# Fitting a nanobody to a DUF4406 protein

An arginine sits near the tail of the target, a DUF4406 domain-containing protein from Megasphaera. The starting nanobody's CDR3 loop held it by both side chain and backbone, while CDR1 and CDR2 met a loop rich in hydrophobic residues. All structures and binding outcomes here were predicted, not measured.

Target sequence: MKKKRLFYVSHPYGGNPENEKAVQDIIDEMSGRKLRPNSFIFMPFGDDSKFVSPIHILGSLYDAIPYIDGLDLCLSLLRRCDGIILCGDWQHSRGCMAEYGYAKASGIPVFFFPREA

Starting nanobody: QVQLVETGGGLVQTGGSLRLSCKASGRTPIIFIGGWFRQAPGKERDFVAKISRSGSRTTYADSVKGRFTISRDNASNMVYLLMNNLKPEDTAVYYCAANIELRNSRGDYELLIYWGQGTQVTVSS

Predicted starting complex, target first:
Amino acid sequence: MKKKRLFYVSHPYGGNPENEKAVQDIIDEMSGRKLRPNSFIFMPFGDDSKFVSPIHILGSLYDAIPYIDGLDLCLSLLRRCDGIILCGDWQHSRGCMAEYGYAKASGIPVFFFPREA
Amino acid sequence: QVQLVETGGGLVQTGGSLRLSCKASGRTPIIFIGGWFRQAPGKERDFVAKISRSGSRTTYADSVKGRFTISRDNASNMVYLLMNNLKPEDTAVYYCAANIELRNSRGDYELLIYWGQGTQVTVSS
């Protein structure tokens, strides 16, 4: 039986539409829905893999609740994921760093977004 | 350690055809050859085609769509690029590309893109 896998896409957000676009582009590419020039191929992920991000949970709630409550919701989603993919300038994002720390503490596999060797 | 070997390049006249092949050799747990790129002199590396792990999804650059076909044989771990109706602007070094999954010292997964050495395709007028 091949089970579907769900991956959490961790990318800086800050309510910034440019970050929202970047995350959606990453998800579209990894899902095979869109091709970008110089794009990567995610070989460890099966064709039925699914991807979610904080944008899918927070959306219109981002400015409506305290930051820590939003993070709590995102970590609850991450807890149910089969892995986390760290993207963008994640090391300078308190949300991404919290998600990374949570994943390491919880035994959730951590993947870095593909880069050239 | 890991080597990607492209074959099938050469000199061909406008309108001709070539079939490129890419094979991975070496020892690593996960190597997925999934794409072809090309680089013409003085230009940046440019996407040509990619193929999903199962082979069921393919994507092409607009400039080659309808003329080039990417395919794979998972039993032999080979990826191919059939190039038909070649044009002088297709002249370039063609590289296959693979993703390599490596586990780092913290136990996290690096997803690295590895390129072959390239094969020259020259299309004469």

Each round mutated the baseline, the best binder so far. Numbering is sequential along each chain and follows no antibody scheme.

## Round 1: arginine 57 to leucine, leucine 112 to glutamine

In CDR2, Arg57 hydrogen-bonded to the backbone of target Ser31. In CDR3, Leu112 rested against target Arg115 and Ala117. When introduced together, the mutations impaired predicted binding.

Neither replacement found a lasting partner, and neighboring binder residues lost their salt bridge and backbone bonds to target Arg115. Either mutation could have been responsible.

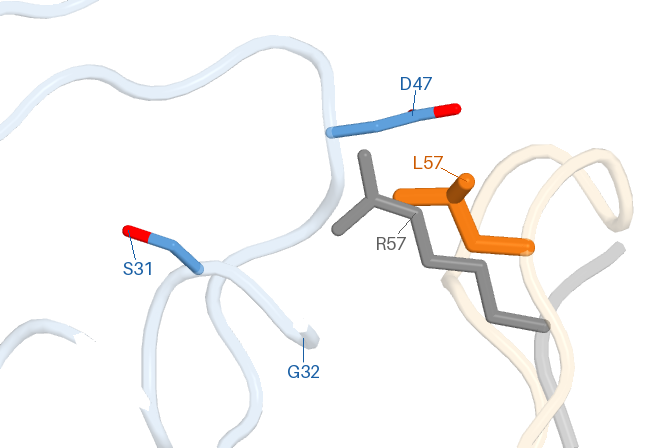
Arginine 57 to leucine, with the old side chain gray, the new one orange, and target Ser31, Gly32 and Asp47 blue. Only one of the repeated predictions is pictured each time, with dashes for its possible hydrogen bonds; some don't hold up in repeat predictions, and the text doesn't count them.

## Round 2: phenylalanine 32 to leucine, isoleucine 33 to threonine

In CDR1, Phe32 touched target Met43, while Ile33 had no consistent contact. These mutations within the binding region favored predicted binding and became the baseline.

Leu32 now met target Pro44, and Thr33 met target Phe42. Smaller side chains may have let the loops settle together, although some CDR2 contacts disappeared.

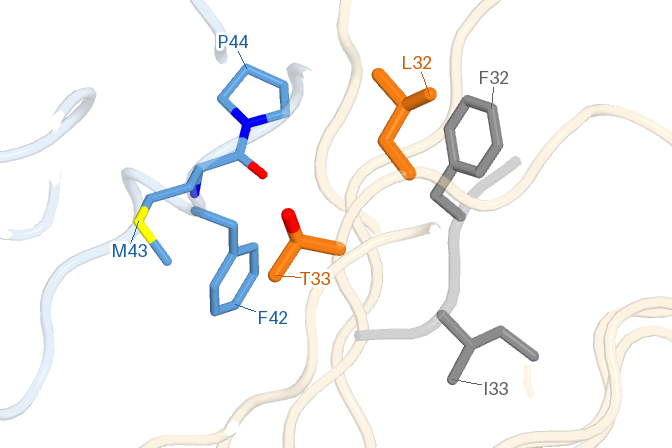
Phenylalanine 32 to leucine and isoleucine 33 to threonine near target Phe42, Met43 and Pro44, with the old binder overlaid on the new pose.

## Round 3: glutamate 110 to aspartate

Glu110 in CDR3 lay against target Phe112 and formed a salt bridge with target Arg115. Taken alone, the aspartate variant was predicted to bind about as tightly as the baseline, which stayed.

The shorter acid kept only the salt bridge, suggesting that the packing was dispensable.

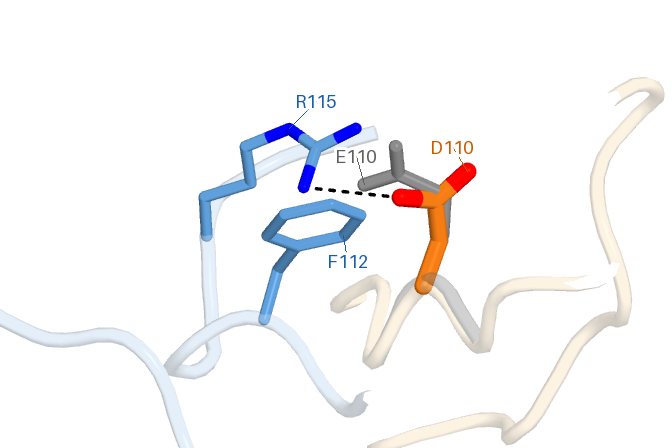
Glutamate 110 to aspartate beside target Phe112 and Arg115.

## Round 4: arginine 106 to tryptophan, glutamate 110 to glycine

In CDR3, Arg106 bonded through its backbone to target Lys104, and Glu110 engaged target Phe112 and Arg115. With both mutations present, the modelled hold loosened.

Trp106 kept the backbone bond, but Gly110 lost the salt bridge and only grazed target Phe112. The missing charge was a plausible cause, though tryptophan may have contributed.

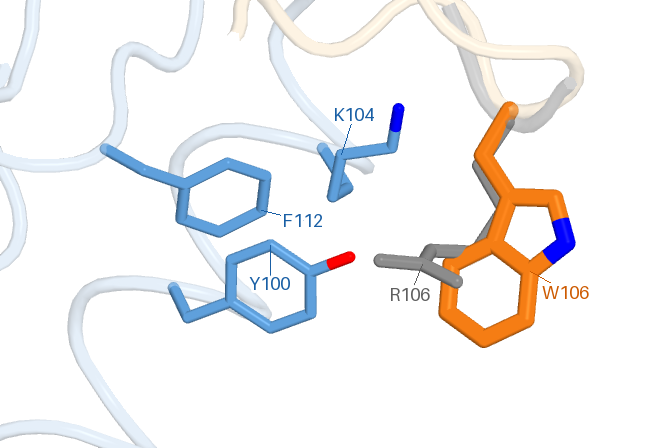
Arginine 106 to tryptophan near target Tyr100, Lys104 and Phe112.

## Round 5: glycine 107 to valine, leucine 111 to tyrosine

In CDR3, Gly107 had no regular partner, while Leu111 nestled among target Pro44, Phe45, Phe111 and Pro114. The pair probably impaired binding severely, according to the prediction.

Val107 gained a backbone bond to target Val110, but Tyr111 lost target Phe45, and the binder's hydrogen bonds to target Tyr100 and Lys104 vanished. Added bulk at either position may have displaced the loop.

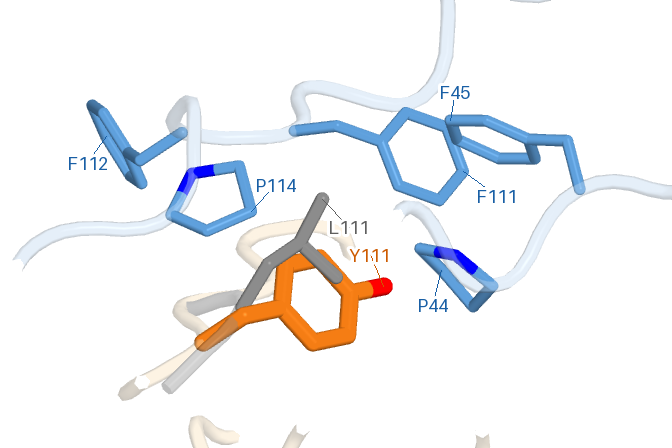
Leucine 111 to tyrosine among target Pro44, Phe45, Phe111 and Pro114.

## Round 6: serine 52 to asparagine, threonine 59 to isoleucine

In CDR2, Ser52 hydrogen-bonded to target Asp47, and Thr59 touched target Leu35. Introduced into this binder, the mutations improved predicted binding and were carried forward.

Those contacts survived, both new side chains reached target Phe42, and Asn52 also met target Met43. Covering more hydrophobic surface while preserving the polar bond likely helped.

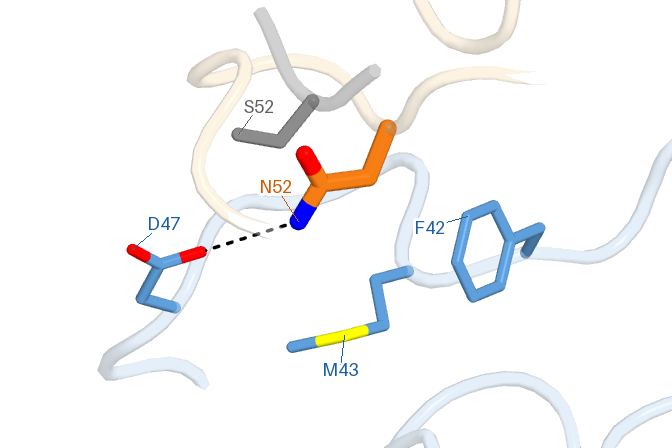
Serine 52 to asparagine beside target Phe42, Met43 and Asp47.

## Round 7: asparagine 52 to arginine, arginine 106 to tyrosine

Asn52 contacted target Phe42, Met43 and Asp47, while Arg106 bonded to target Lys104. These changes within the binding loops disfavored computed binding.

Tyr106 retained the backbone bond. Arg52 formed a salt bridge with target Asp47 but left Phe42, so its length may have suited this spot poorly, though its effect was not isolated.

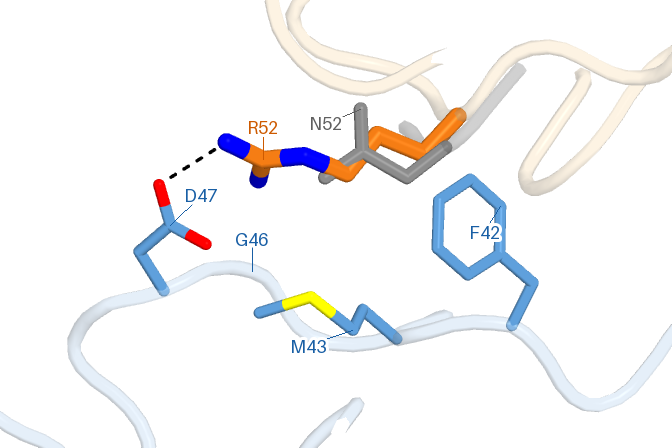
Asparagine 52 to arginine near target Phe42, Met43 and Asp47.

## Round 8: arginine 57 to threonine

Arg57 now lay across target Phe42 and Met43 and hydrogen-bonded to the backbone of target Gly32. On its own, threonine gave weaker predicted binding than the baseline.

Thr57 retained only the contact with target Phe42. It was presumably too short to combine packing with a distant hydrogen bond.

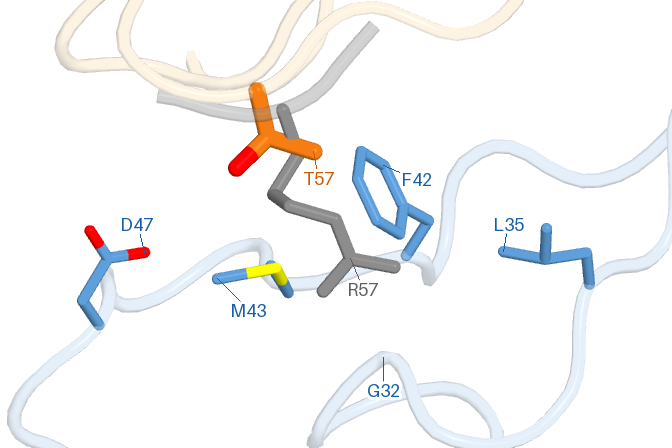
Arginine 57 to threonine near target Gly32, Phe42 and Met43.

## Round 9: arginine 106 to alanine

Arg106 still bonded to target Lys104. With alanine in its place, the predicted grip held about steady, and the baseline stayed.

Ala106 made the same bond, which came from the backbone and apparently needed no long side chain.

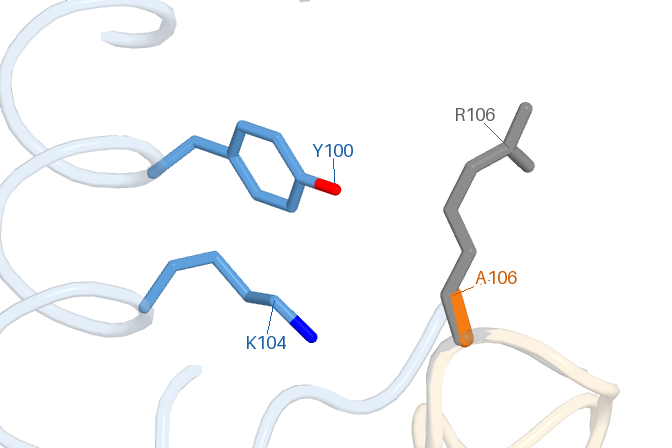
Arginine 106 to alanine beside target Tyr100 and Lys104.

## Round 10: arginine 57 to phenylalanine, isoleucine 113 to arginine

Arg57 spanned target Gly32, Phe42 and Met43, while Ile113 in CDR3 leaned on target Phe40, Arg115 and Glu116. The pair was predicted to weaken binding greatly.

Phe57 lost the bond to target Gly32 and pressed against the target's charged Asp47, a potentially poor match. Arg113 gained a salt bridge with target Glu116, so the contacts did not readily explain so large a drop.

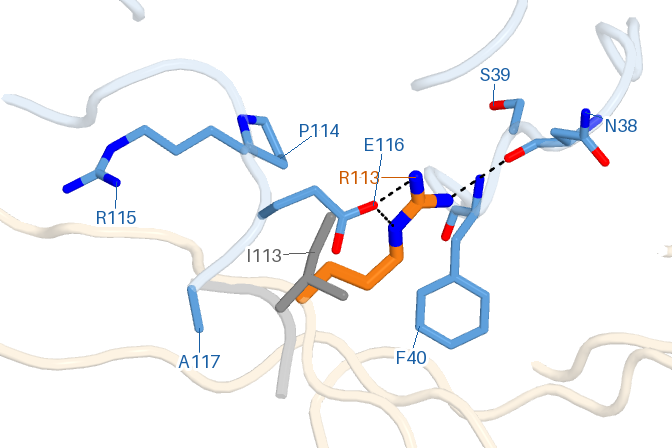
Isoleucine 113 to arginine among target Asn38, Phe40, Arg115 and Glu116.

## Round 11: isoleucine 51 to leucine, serine 54 to tyrosine

In CDR2, Ile51 brushed target Phe42, and Ser54 hydrogen-bonded to target Asp47. These mutations had a roughly neutral influence on predicted binding and were not kept.

Leu51 remained peripheral, while Tyr54 traded the hydrogen bond for contact with target Lys2. The trade may have been even, or the bond unimportant.

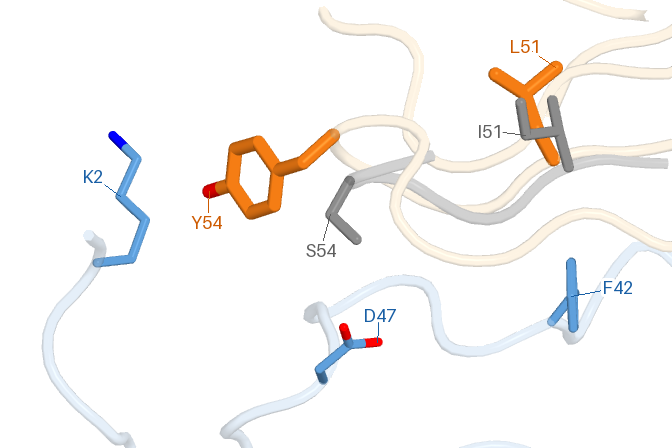
Isoleucine 51 to leucine and serine 54 to tyrosine near target Lys2, Phe42 and Asp47.

## Round 12: asparagine 99 to leucine

Asn99, early in CDR3, touched target Pro114. Taken alone, the leucine variant was predicted to bind more tightly than the baseline and replaced it.

Leu99 kept that contact and added target Phe40. A nonpolar side chain likely suited these hydrophobic rings better than an amide did.

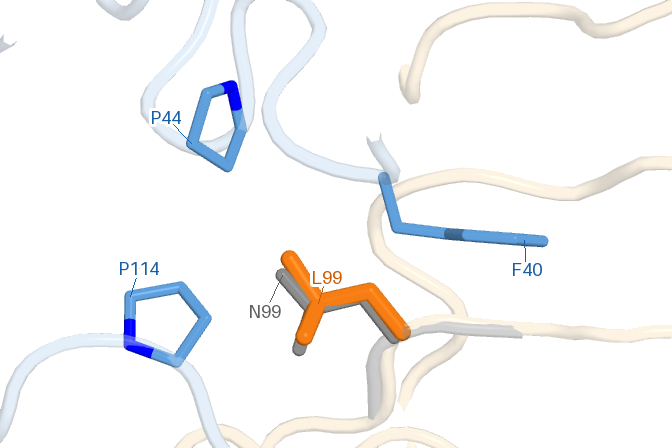
Asparagine 99 to leucine beside target Phe40, Pro44 and Pro114.

## Round 13: lysine 50 to arginine, leucine 111 to tyrosine

Lys50 in CDR2 touched target Phe42 and hydrogen-bonded to the target backbone at Arg36 and Ser39. Leu111 sat against target Phe45 and Pro114. With both mutations present, the computed hold loosened sharply.

Arg50 lost those hydrogen bonds, and binder Thr33, Asn52 and Ser54 lost theirs, although Tyr111 broadened its packing. Either larger residue may have disturbed the fit.

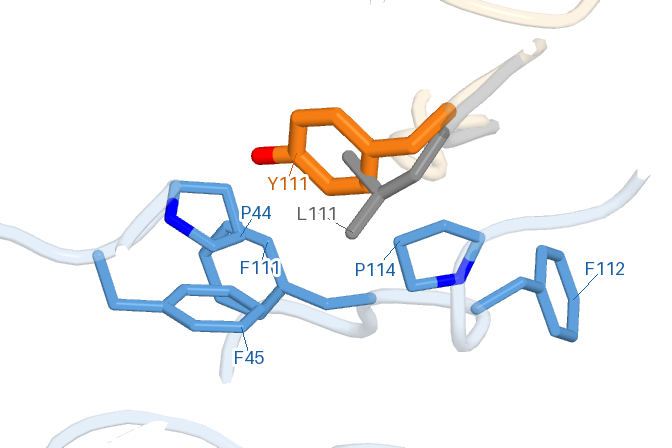
Leucine 111 to tyrosine near target Pro44, Phe45, Phe111 and Pro114.

## Round 14: arginine 106 to leucine

Arg106 offered its backbone to target Lys104. Leucine probably made no difference to predicted binding, so the baseline stood.

The bond persisted, again suggesting that arginine's charge mattered little here.

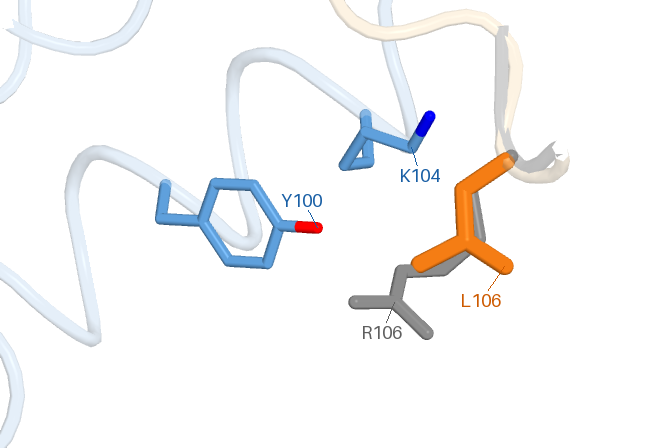
Arginine 106 to leucine beside target Tyr100 and Lys104.

## Round 15: serine 54 to threonine

Ser54 hydrogen-bonded to target Asp47. When introduced into this binder, threonine had essentially no effect on predicted binding and was not adopted.

Thr54 preserved the bond, presumably because it also carries a hydroxyl.

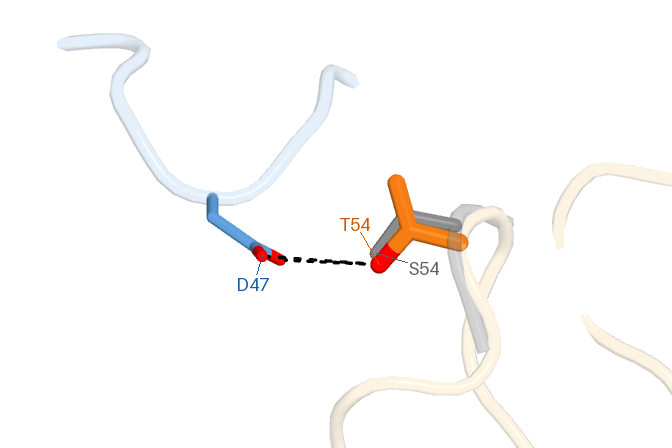
Serine 54 to threonine beside target Asp47.

## What this target wants

The best design came from round 12 and combined Leu32, Thr33, Asn52, Ile59 and Leu99. Its predicted binding was far better than the starting nanobody's, with a confidently modelled interface.

Final nanobody: QVQLVETGGGLVQTGGSLRLSCKASGRTPIILTGGWFRQAPGKERDFVAKINRSGSRTIYADSVKGRFTISRDNASNMVYLLMNNLKPEDTAVYYCAALIELRNSRGDYELLIYWGQGTQVTVSS

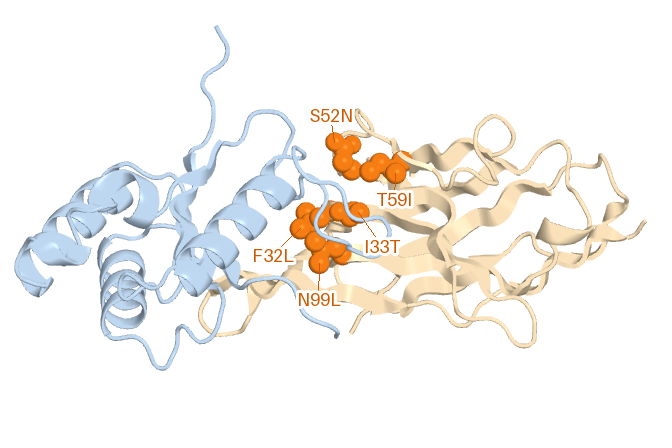
The final complex, with the target pale blue, the binder pale orange and the mutated side chains as orange spheres.

The predictions favored a CDR3 whose positions 109, 111 and 113 paired with the target's backbone, with acids at 108 and 110 facing target Lys104 and Arg115. The binder's nonpolar Leu99, Leu111 and Ile113 covered target Phe40, Phe45 and Pro114.

Around target Phe42, they favored packing combined with hydrogen bonds: nonpolar residues at binder positions 32 and 59, compact polar ones at 33 and 52, lysine at 50 and arginine at 57. Binder position 54 tolerated threonine or tyrosine, and 106 accepted alanine or leucine.

The predictions argued most directly against shortening binder Arg57. Tyrosine at 111, glycine at 110, valine at 107, glutamine at 112 and arginine at 50, 52 or 113 also looked risky, though each was tried only alongside another mutation.